A nanobody against a Methanosarcina FKBP-type isomerase

The starting design is a nanobody that rests its three binding loops, CDR1, CDR2 and CDR3, against an FKBP-type peptidyl-prolyl cis-trans isomerase from Methanosarcina. Nobody has measured binding here; every structure and outcome is a computed prediction.

Target sequence: MECGKEKKKILKIAPEEAYGEYKDYLVQKIPLLRLELSEPPEAGERIITPGGKEVKVLDSTETCAILDFNHELAGKTLILEIKLVSIVSKPEI

Starting nanobody: QVQLVESGGGLVQAGGSLRLSCAASGSISDIFMEGWYRQAPGKQRELVAAIFDSGNIDYADSVKGRFTLSRDNAKNTVYLQMNSLKPEDTAVYYCNVLADESYWGQGTQVTVSS

Predicted complex (target, then binder):
Amino acid sequence: MECGKEKKKILKIAPEEAYGEYKDYLVQKIPLLRLELSEPPEAGERIITPGGKEVKVLDSTETCAILDFNHELAGKTLILEIKLVSIVSKPEI
Amino acid sequence: QVQLVESGGGLVQAGGSLRLSCAASGSISDIFMEGWYRQAPGKQRELVAAIFDSGNIDYADSVKGRFTLSRDNAKNTVYLQMNSLKPEDTAVYYCNVLADESYWGQGTQVTVSS
């Protein structure tokens, strides 16, 4: 019976069509003084720079941090479930 | 696509001056760092001068007191004033902007003759 079946599609979006490939050159060593932190950040922590930019810390020393400027989803294949909704409801993306 | 356009390079005798310009073709949001790198033949690219989103400016030790980085926000343009040039300053100079992407100019040659 096809009547009443939920209509949905699974969409796989390769990195180059989504948030891009992960780029090694966006990993940069930055002097800690330029981040204006009171102590070295922990690896894996996300921090806010003085200008308000959010970046991920991969590693740190007493003088430098290794910052990852890639988008959080860079290099990842997106898996989207797209579902038809009724005409009277707000469209979903 | 934002492009960085460098200008101001050329040939100059030692002791002379040049002013490099880097104009962005559009707005880049959330800039963390912008400035200049250089690469001499057979050497690794090195940072020359950068301004951070803290407002601080860093210079390579080899250029401190001789080079001055400045920005004209109205023109989306970064300048590198290079004074007291030495033959060892000879390199291709690259403008760089680090934000959600790393933008690079095509490079401009600076040659300092003795």

Residues are numbered sequentially along each chain, without an antibody numbering scheme. In CDR1, Phe32 lies against the target's Ile30, Leu35, Thr49 and Phe69. In CDR2, Phe52, Asn56 and Asp58 surround the target's helical Arg34, while Asp53 and Ser54 meet its Pro50 loop. CDR3 covers the target's Tyr25, Gln28 and Phe69, with Asp100 and Glu101 forming salt bridges to target Lys53 and Lys23, respectively. This design begins as the current lead, and all substitutions are in the binder.

The first candidate changes leucine 98 to methionine in CDR3, which makes it bind much worse in the prediction. Leu98 packs against the target's Gln28 and Phe69; with methionine, the binder cannot be placed reliably. A flexible, unbranched chain may fit this spot poorly.

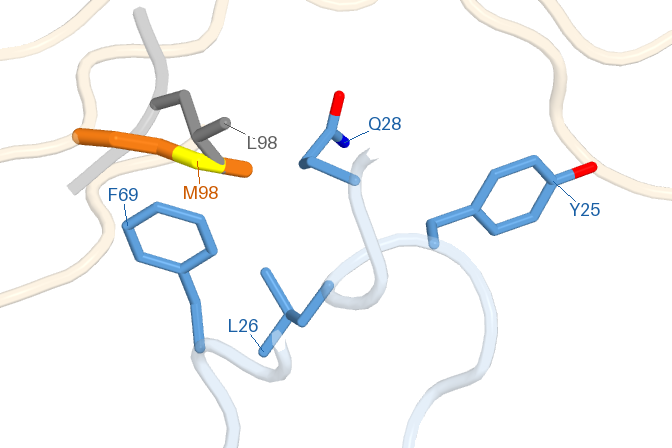
Leucine 98 to methionine near target Gln28 and Phe69, with the old side chain gray, the new one orange and target residues blue. These views use one predicted model apiece and draw its polar contacts as dashes; the text follows the consensus of the predictions, so the two can differ.

What phenylalanine 32 to tyrosine and aspartate 53 to alanine do together is sharply reduce predicted binding. No dependable pose emerges. Tyrosine adds a hydroxyl to a ring in largely nonpolar surroundings, and alanine cannot make the aspartate's hydrogen bonds to target Thr49 and the Gly51 backbone. Either could be responsible.

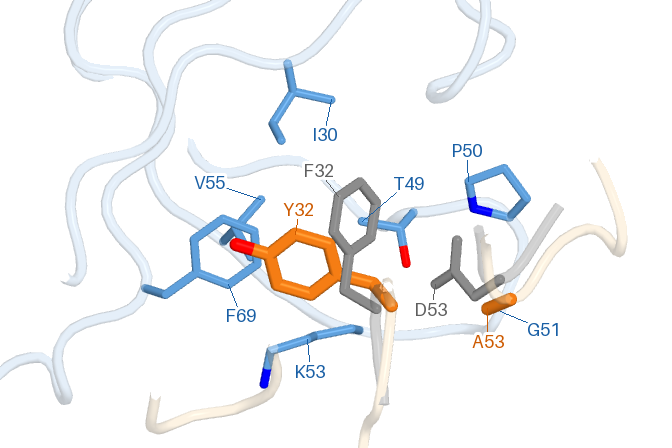
Phenylalanine 32 to tyrosine and aspartate 53 to alanine, overlaid on the earlier pose near target Ile30, Thr49 and Gly51.

The binder is next modified through aspartate 30 to glutamate, phenylalanine 32 to leucine, aspartate 58 to asparagine and alanine 99 to tryptophan, and its predicted affinity falls steeply. Its placement becomes uncertain. Positions 30 and 99 only graze the target beforehand, whereas the other changes remove a well-packed ring and the charge paired with target Arg34. Their effects cannot be separated.

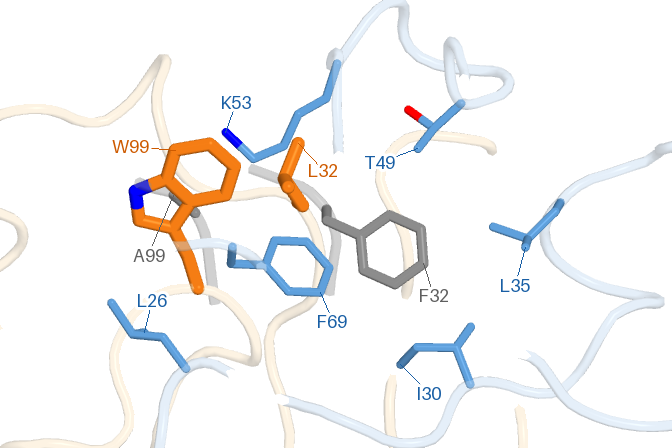
Phenylalanine 32 to leucine and alanine 99 to tryptophan, overlaid on the earlier pose near target Ile30, Leu35, Lys53 and Phe69.

With alanine 99 changed to aspartate in CDR3, the candidate is predicted to be a far inferior binder. Ala99 just brushes the target's Lys53 and Phe69, and the variant has no trustworthy pose. The contacts do not explain this, but a nearby lysine evidently does not guarantee that an acid helps.

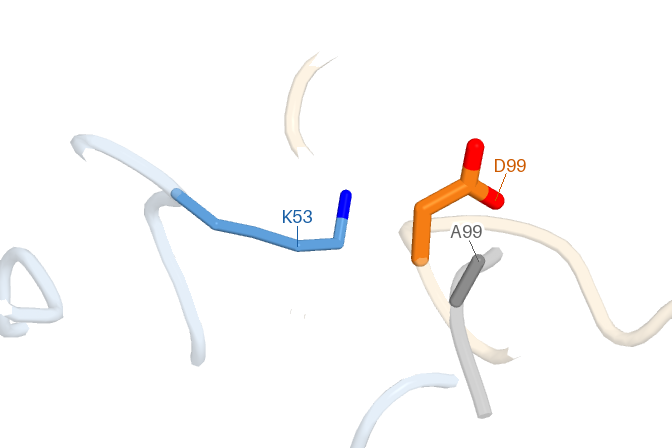
Alanine 99 to aspartate beside target Lys53.

Phenylalanine 52 to tryptophan with aspartate 100 to methionine is expected to strengthen the complex. The larger CDR2 ring keeps its contact with target Arg34 and also reaches Ile30 and Pro31. Met100 gives up the salt bridge to target Lys53, instead packing against Gly52 and Lys53 and forming a backbone-to-backbone hydrogen bond with Gly51.

The binder also shifts. Its framework Tyr37 gains a hydrogen bond to target Gln28, its Asp53 loses the one to Thr49, and its Phe32 trades target Thr49 and Phe69 for Arg34 and Pro50. Broader nonpolar contact may explain the gain, and both substitutions enter the current lead.

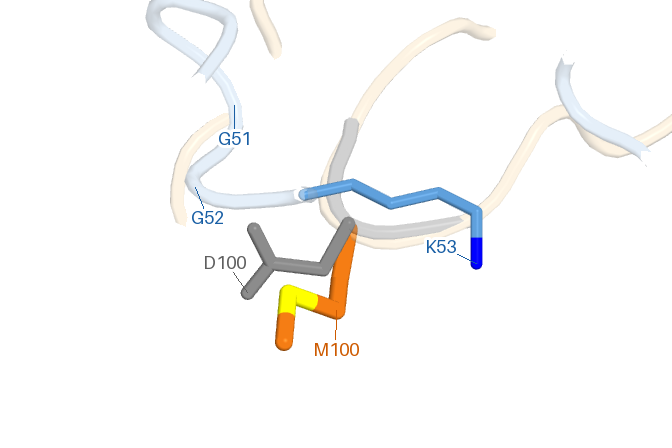
Aspartate 100 to methionine near target Gly51, Gly52 and Lys53, with the old binder overlaid on the new pose.

Changing asparagine 56 to glutamate in CDR2 makes the binder hold the target better in the model. Asparagine only packs against target Arg34; glutamate does so while adding a salt bridge, the likely source of the gain. Meanwhile, binder Phe32 leaves target Ile30, Arg34 and Leu35 and picks up Thr49 and Gly51. Glu56 is carried forward.

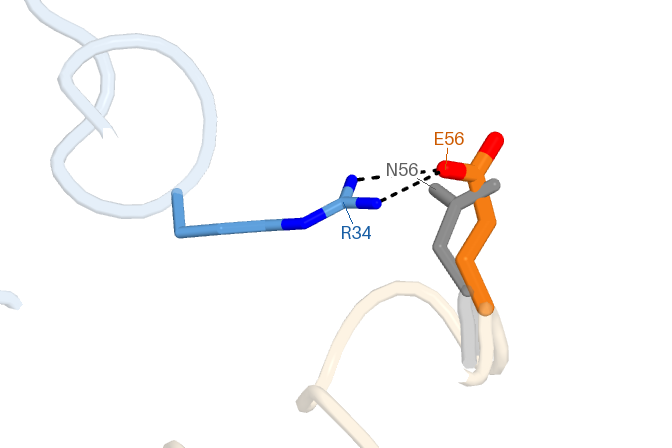
Asparagine 56 to glutamate beside target Arg34.

The joint effect of phenylalanine 32 to tryptophan, serine 54 to arginine, leucine 98 to isoleucine and alanine 99 to leucine is to boost predicted binding. Trp32 keeps the target's Thr49, Pro50 and Gly51 and spans across to Ile30, Arg34 and Leu35. Where Ser54 hardly meets the target, Arg54 forms a salt bridge with its Glu36. Ile98 maintains the packing on target Phe69, and Leu99 remains peripheral.

In the framework, Tyr37 and Trp104 gain hydrogen bonds to the backbone of target Lys29 and Tyr25, respectively, and Leu47 settles against Pro31. The wider ring and new charge pair are plausible contributors, though neither is tested alone. All four substitutions join the current lead.

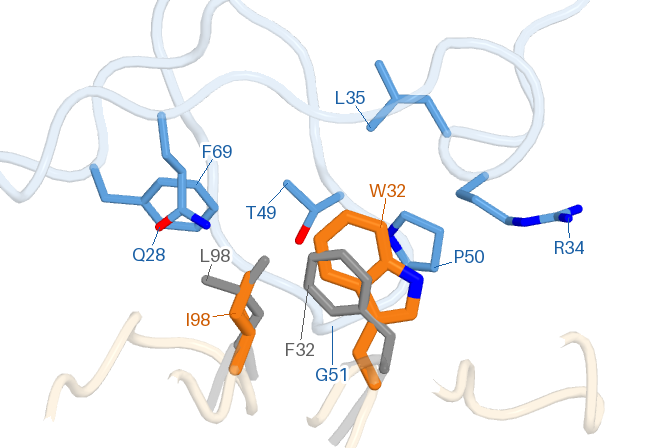
Phenylalanine 32 to tryptophan and leucine 98 to isoleucine near target Arg34, Leu35, Thr49, Pro50 and Phe69.

Through tryptophan 52 to tyrosine, asparagine 96 to tyrosine, methionine 100 to aspartate and serine 102 to tyrosine, the binder's modelled affinity drops greatly. Tyr52 retains target Arg34 but loses Ile30 and Pro31. In CDR3, Asn96 and Ser102 both hydrogen-bond to target Gln28, and neither replacement does: Tyr96 finds no stable partner, and Tyr102 rests on Leu26. Asp100 only skims the target residues that methionine packs against. The damage may be shared.

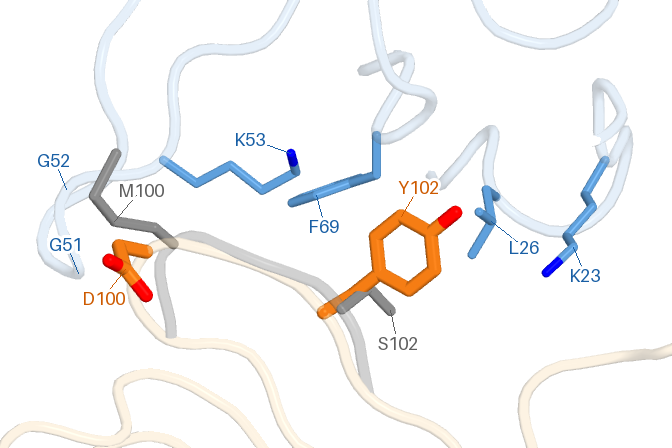
Serine 102 to tyrosine and methionine 100 to aspartate near target Leu26, Lys53 and Phe69, with the old binder overlaid on the new pose.

With aspartate 58 changed to asparagine, the candidate is expected to prove a much poorer binder. The salt bridge from this CDR2 position to target Arg34 dwindles to a glancing contact, and binder Tyr37 and Leu47 let go of target Lys29 and Pro31. Since the two side chains are similar in size, the negative charge is probably what matters.

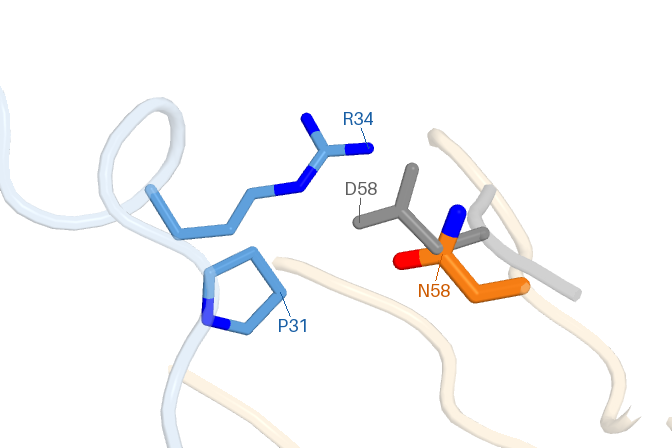
Aspartate 58 to asparagine near target Pro31 and Arg34.

Aspartate 58 to valine with leucine 99 to valine is expected to weaken the complex severely. The model settles on no clear pose. Leu99 makes little contact, while Val58 cannot pair with target Arg34, so the result is consistent with a need for that charge, although two positions change.

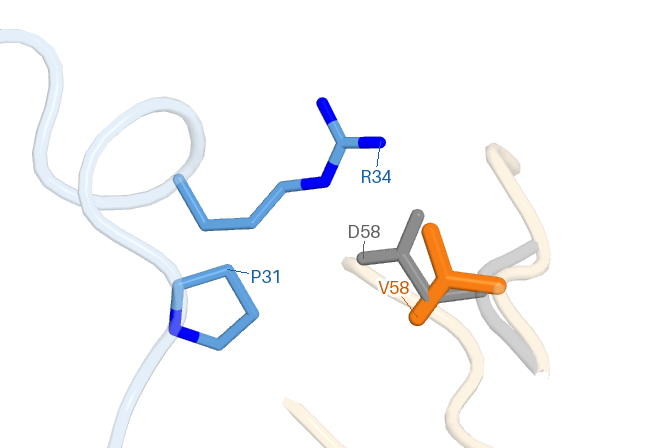
Aspartate 58 to valine, overlaid on the earlier pose near target Pro31 and Arg34.

Changing serine 102 to phenylalanine makes predicted binding far worse. The ring packs on target Leu26 and Phe69, but the serine's hydrogen bond to Gln28 disappears, as does the one from binder Asn96. The framework contacts with target Lys29 and Pro31 also go. Added bulk seems to disrupt a polar network worth more than the new packing.

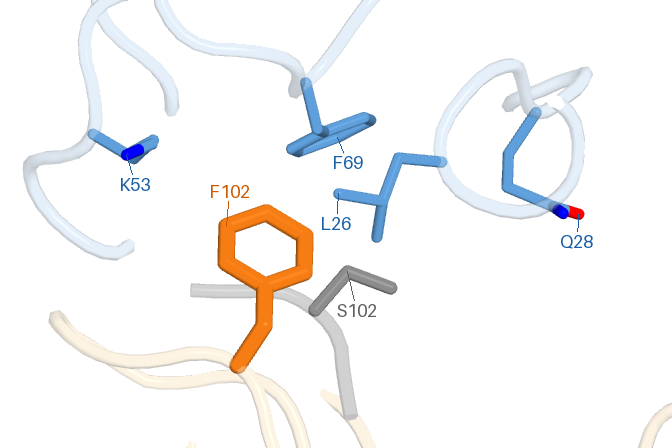
Serine 102 to phenylalanine near target Leu26, Gln28 and Phe69.

What tryptophan 32 to tyrosine, tryptophan 52 to phenylalanine, leucine 99 to serine and methionine 100 to aspartate do is greatly reduce modelled binding. No convincing arrangement remains. Both rings covering target Ile30 and Arg34 shrink, and two nonpolar CDR3 residues near the target's Gly51 turn polar. Lost packing is a reasonable but unproven explanation.

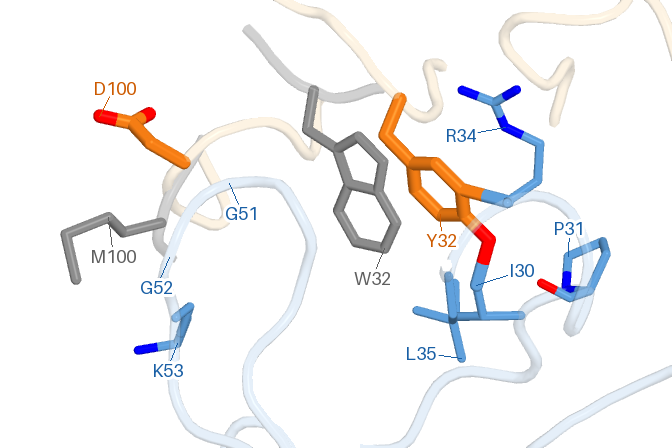
Tryptophan 32 to tyrosine and methionine 100 to aspartate near target Ile30, Arg34, Leu35 and Lys53.

Another candidate is made through arginine 54 to glutamine, asparagine 96 to arginine, glutamate 101 to aspartate and serine 102 to threonine, and its predicted affinity falls a long way. Its pose is unresolved. The changes remove the charge facing target Glu36, shorten the acid now paired with Lys53, and alter two partners of Gln28. Any of these could contribute.

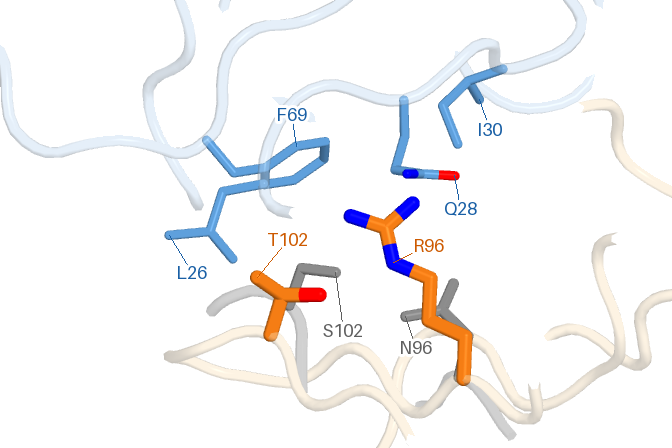
Asparagine 96 to arginine and serine 102 to threonine near target Leu26, Gln28 and Phe69.

With methionine 100 changed to asparagine, the prediction is for a roughly equivalent binder. Packing against target Gly52 and Lys53 gives way to light contacts, while binder Tyr37 gains packing on target Gln28. The methionine side chain therefore seems dispensable here, though the current lead keeps it.

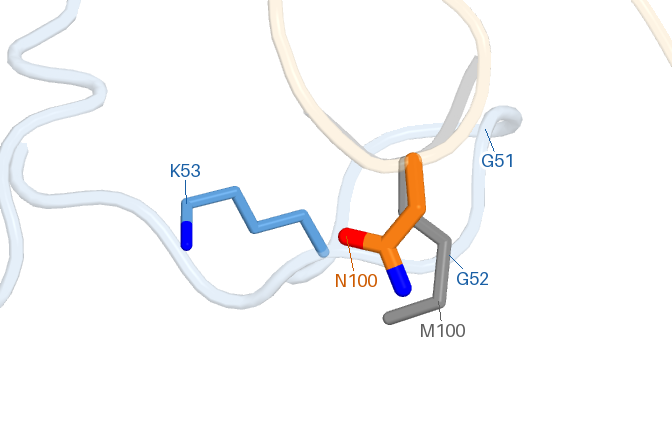
Methionine 100 to asparagine near target Gly51, Gly52 and Lys53.

Tryptophan 32 to serine, glutamate 56 to tryptophan, leucine 99 to aspartate and serine 102 to isoleucine are together expected to weaken the complex greatly. The binder finds no reliable placement. It gives up its broad CDR1 ring, an acid facing target Arg34 and a hydroxyl bonded to Gln28, and gains an acid at 99, so no single cause stands out.

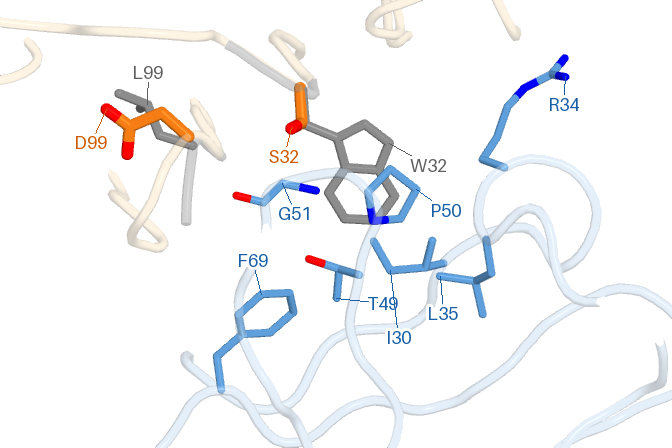
Tryptophan 32 to serine and leucine 99 to aspartate, overlaid on the earlier pose near target Ile30, Arg34, Leu35 and Pro50.

Changing leucine 99 to tryptophan makes the binder bind worse in the prediction. Leucine grazes target Gly51, and tryptophan only grazes Gly51 and Gly52, while binder Arg45 gains contact with target Tyr25. These contacts do not account for the decline.

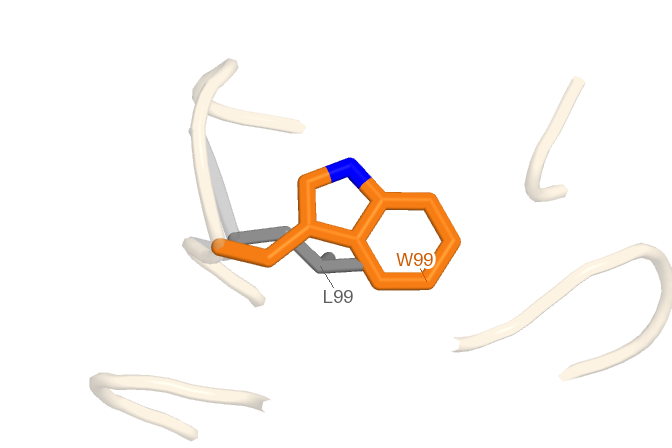
Leucine 99 to tryptophan, with no target residue close enough to draw.

The best design overall is thus the current lead, carrying Trp32, Trp52, Arg54, Glu56, Ile98, Leu99 and Met100. It is predicted to bind far better than the starting nanobody, with a confidently modelled interface.

Final nanobody: QVQLVESGGGLVQAGGSLRLSCAASGSISDIWMEGWYRQAPGKQRELVAAIWDRGEIDYADSVKGRFTLSRDNAKNTVYLQMNSLKPEDTAVYYCNVILMESYWGQGTQVTVSS

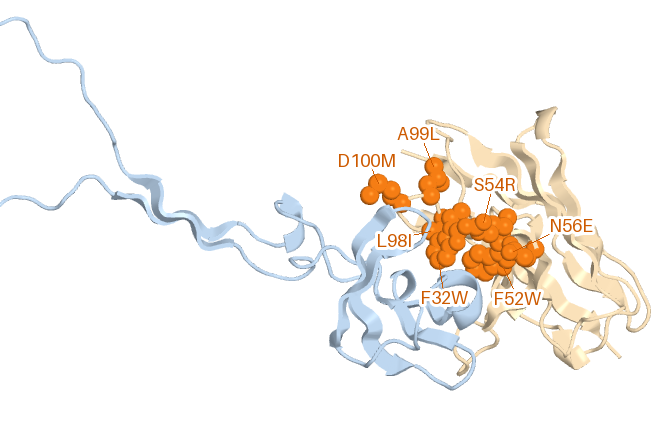
The whole final complex, with the target pale blue, the binder pale orange and side chains that differ from the start as orange spheres.

For this target, the predictions favor acids at binder positions 56 and 58 around target Arg34, both supported by single substitutions. They also favor a design with tryptophans at 32 and 52 covering the target's Ile30, Pro31 and neighboring surface, arginine at 54 facing Glu36, and a branched nonpolar residue at 98 against Phe69, though these improvements come only in combinations.

Small polar residues at binder positions 96 and 102 appear to suit target Gln28, supported by framework Tyr37 and Trp104, while binder Glu101 pairs with target Lys53. Position 100 accepts methionine or asparagine. The predictions argue against neutralizing position 58, putting an aromatic ring at 102 or methionine at 98, and placing aspartate or tryptophan at 99.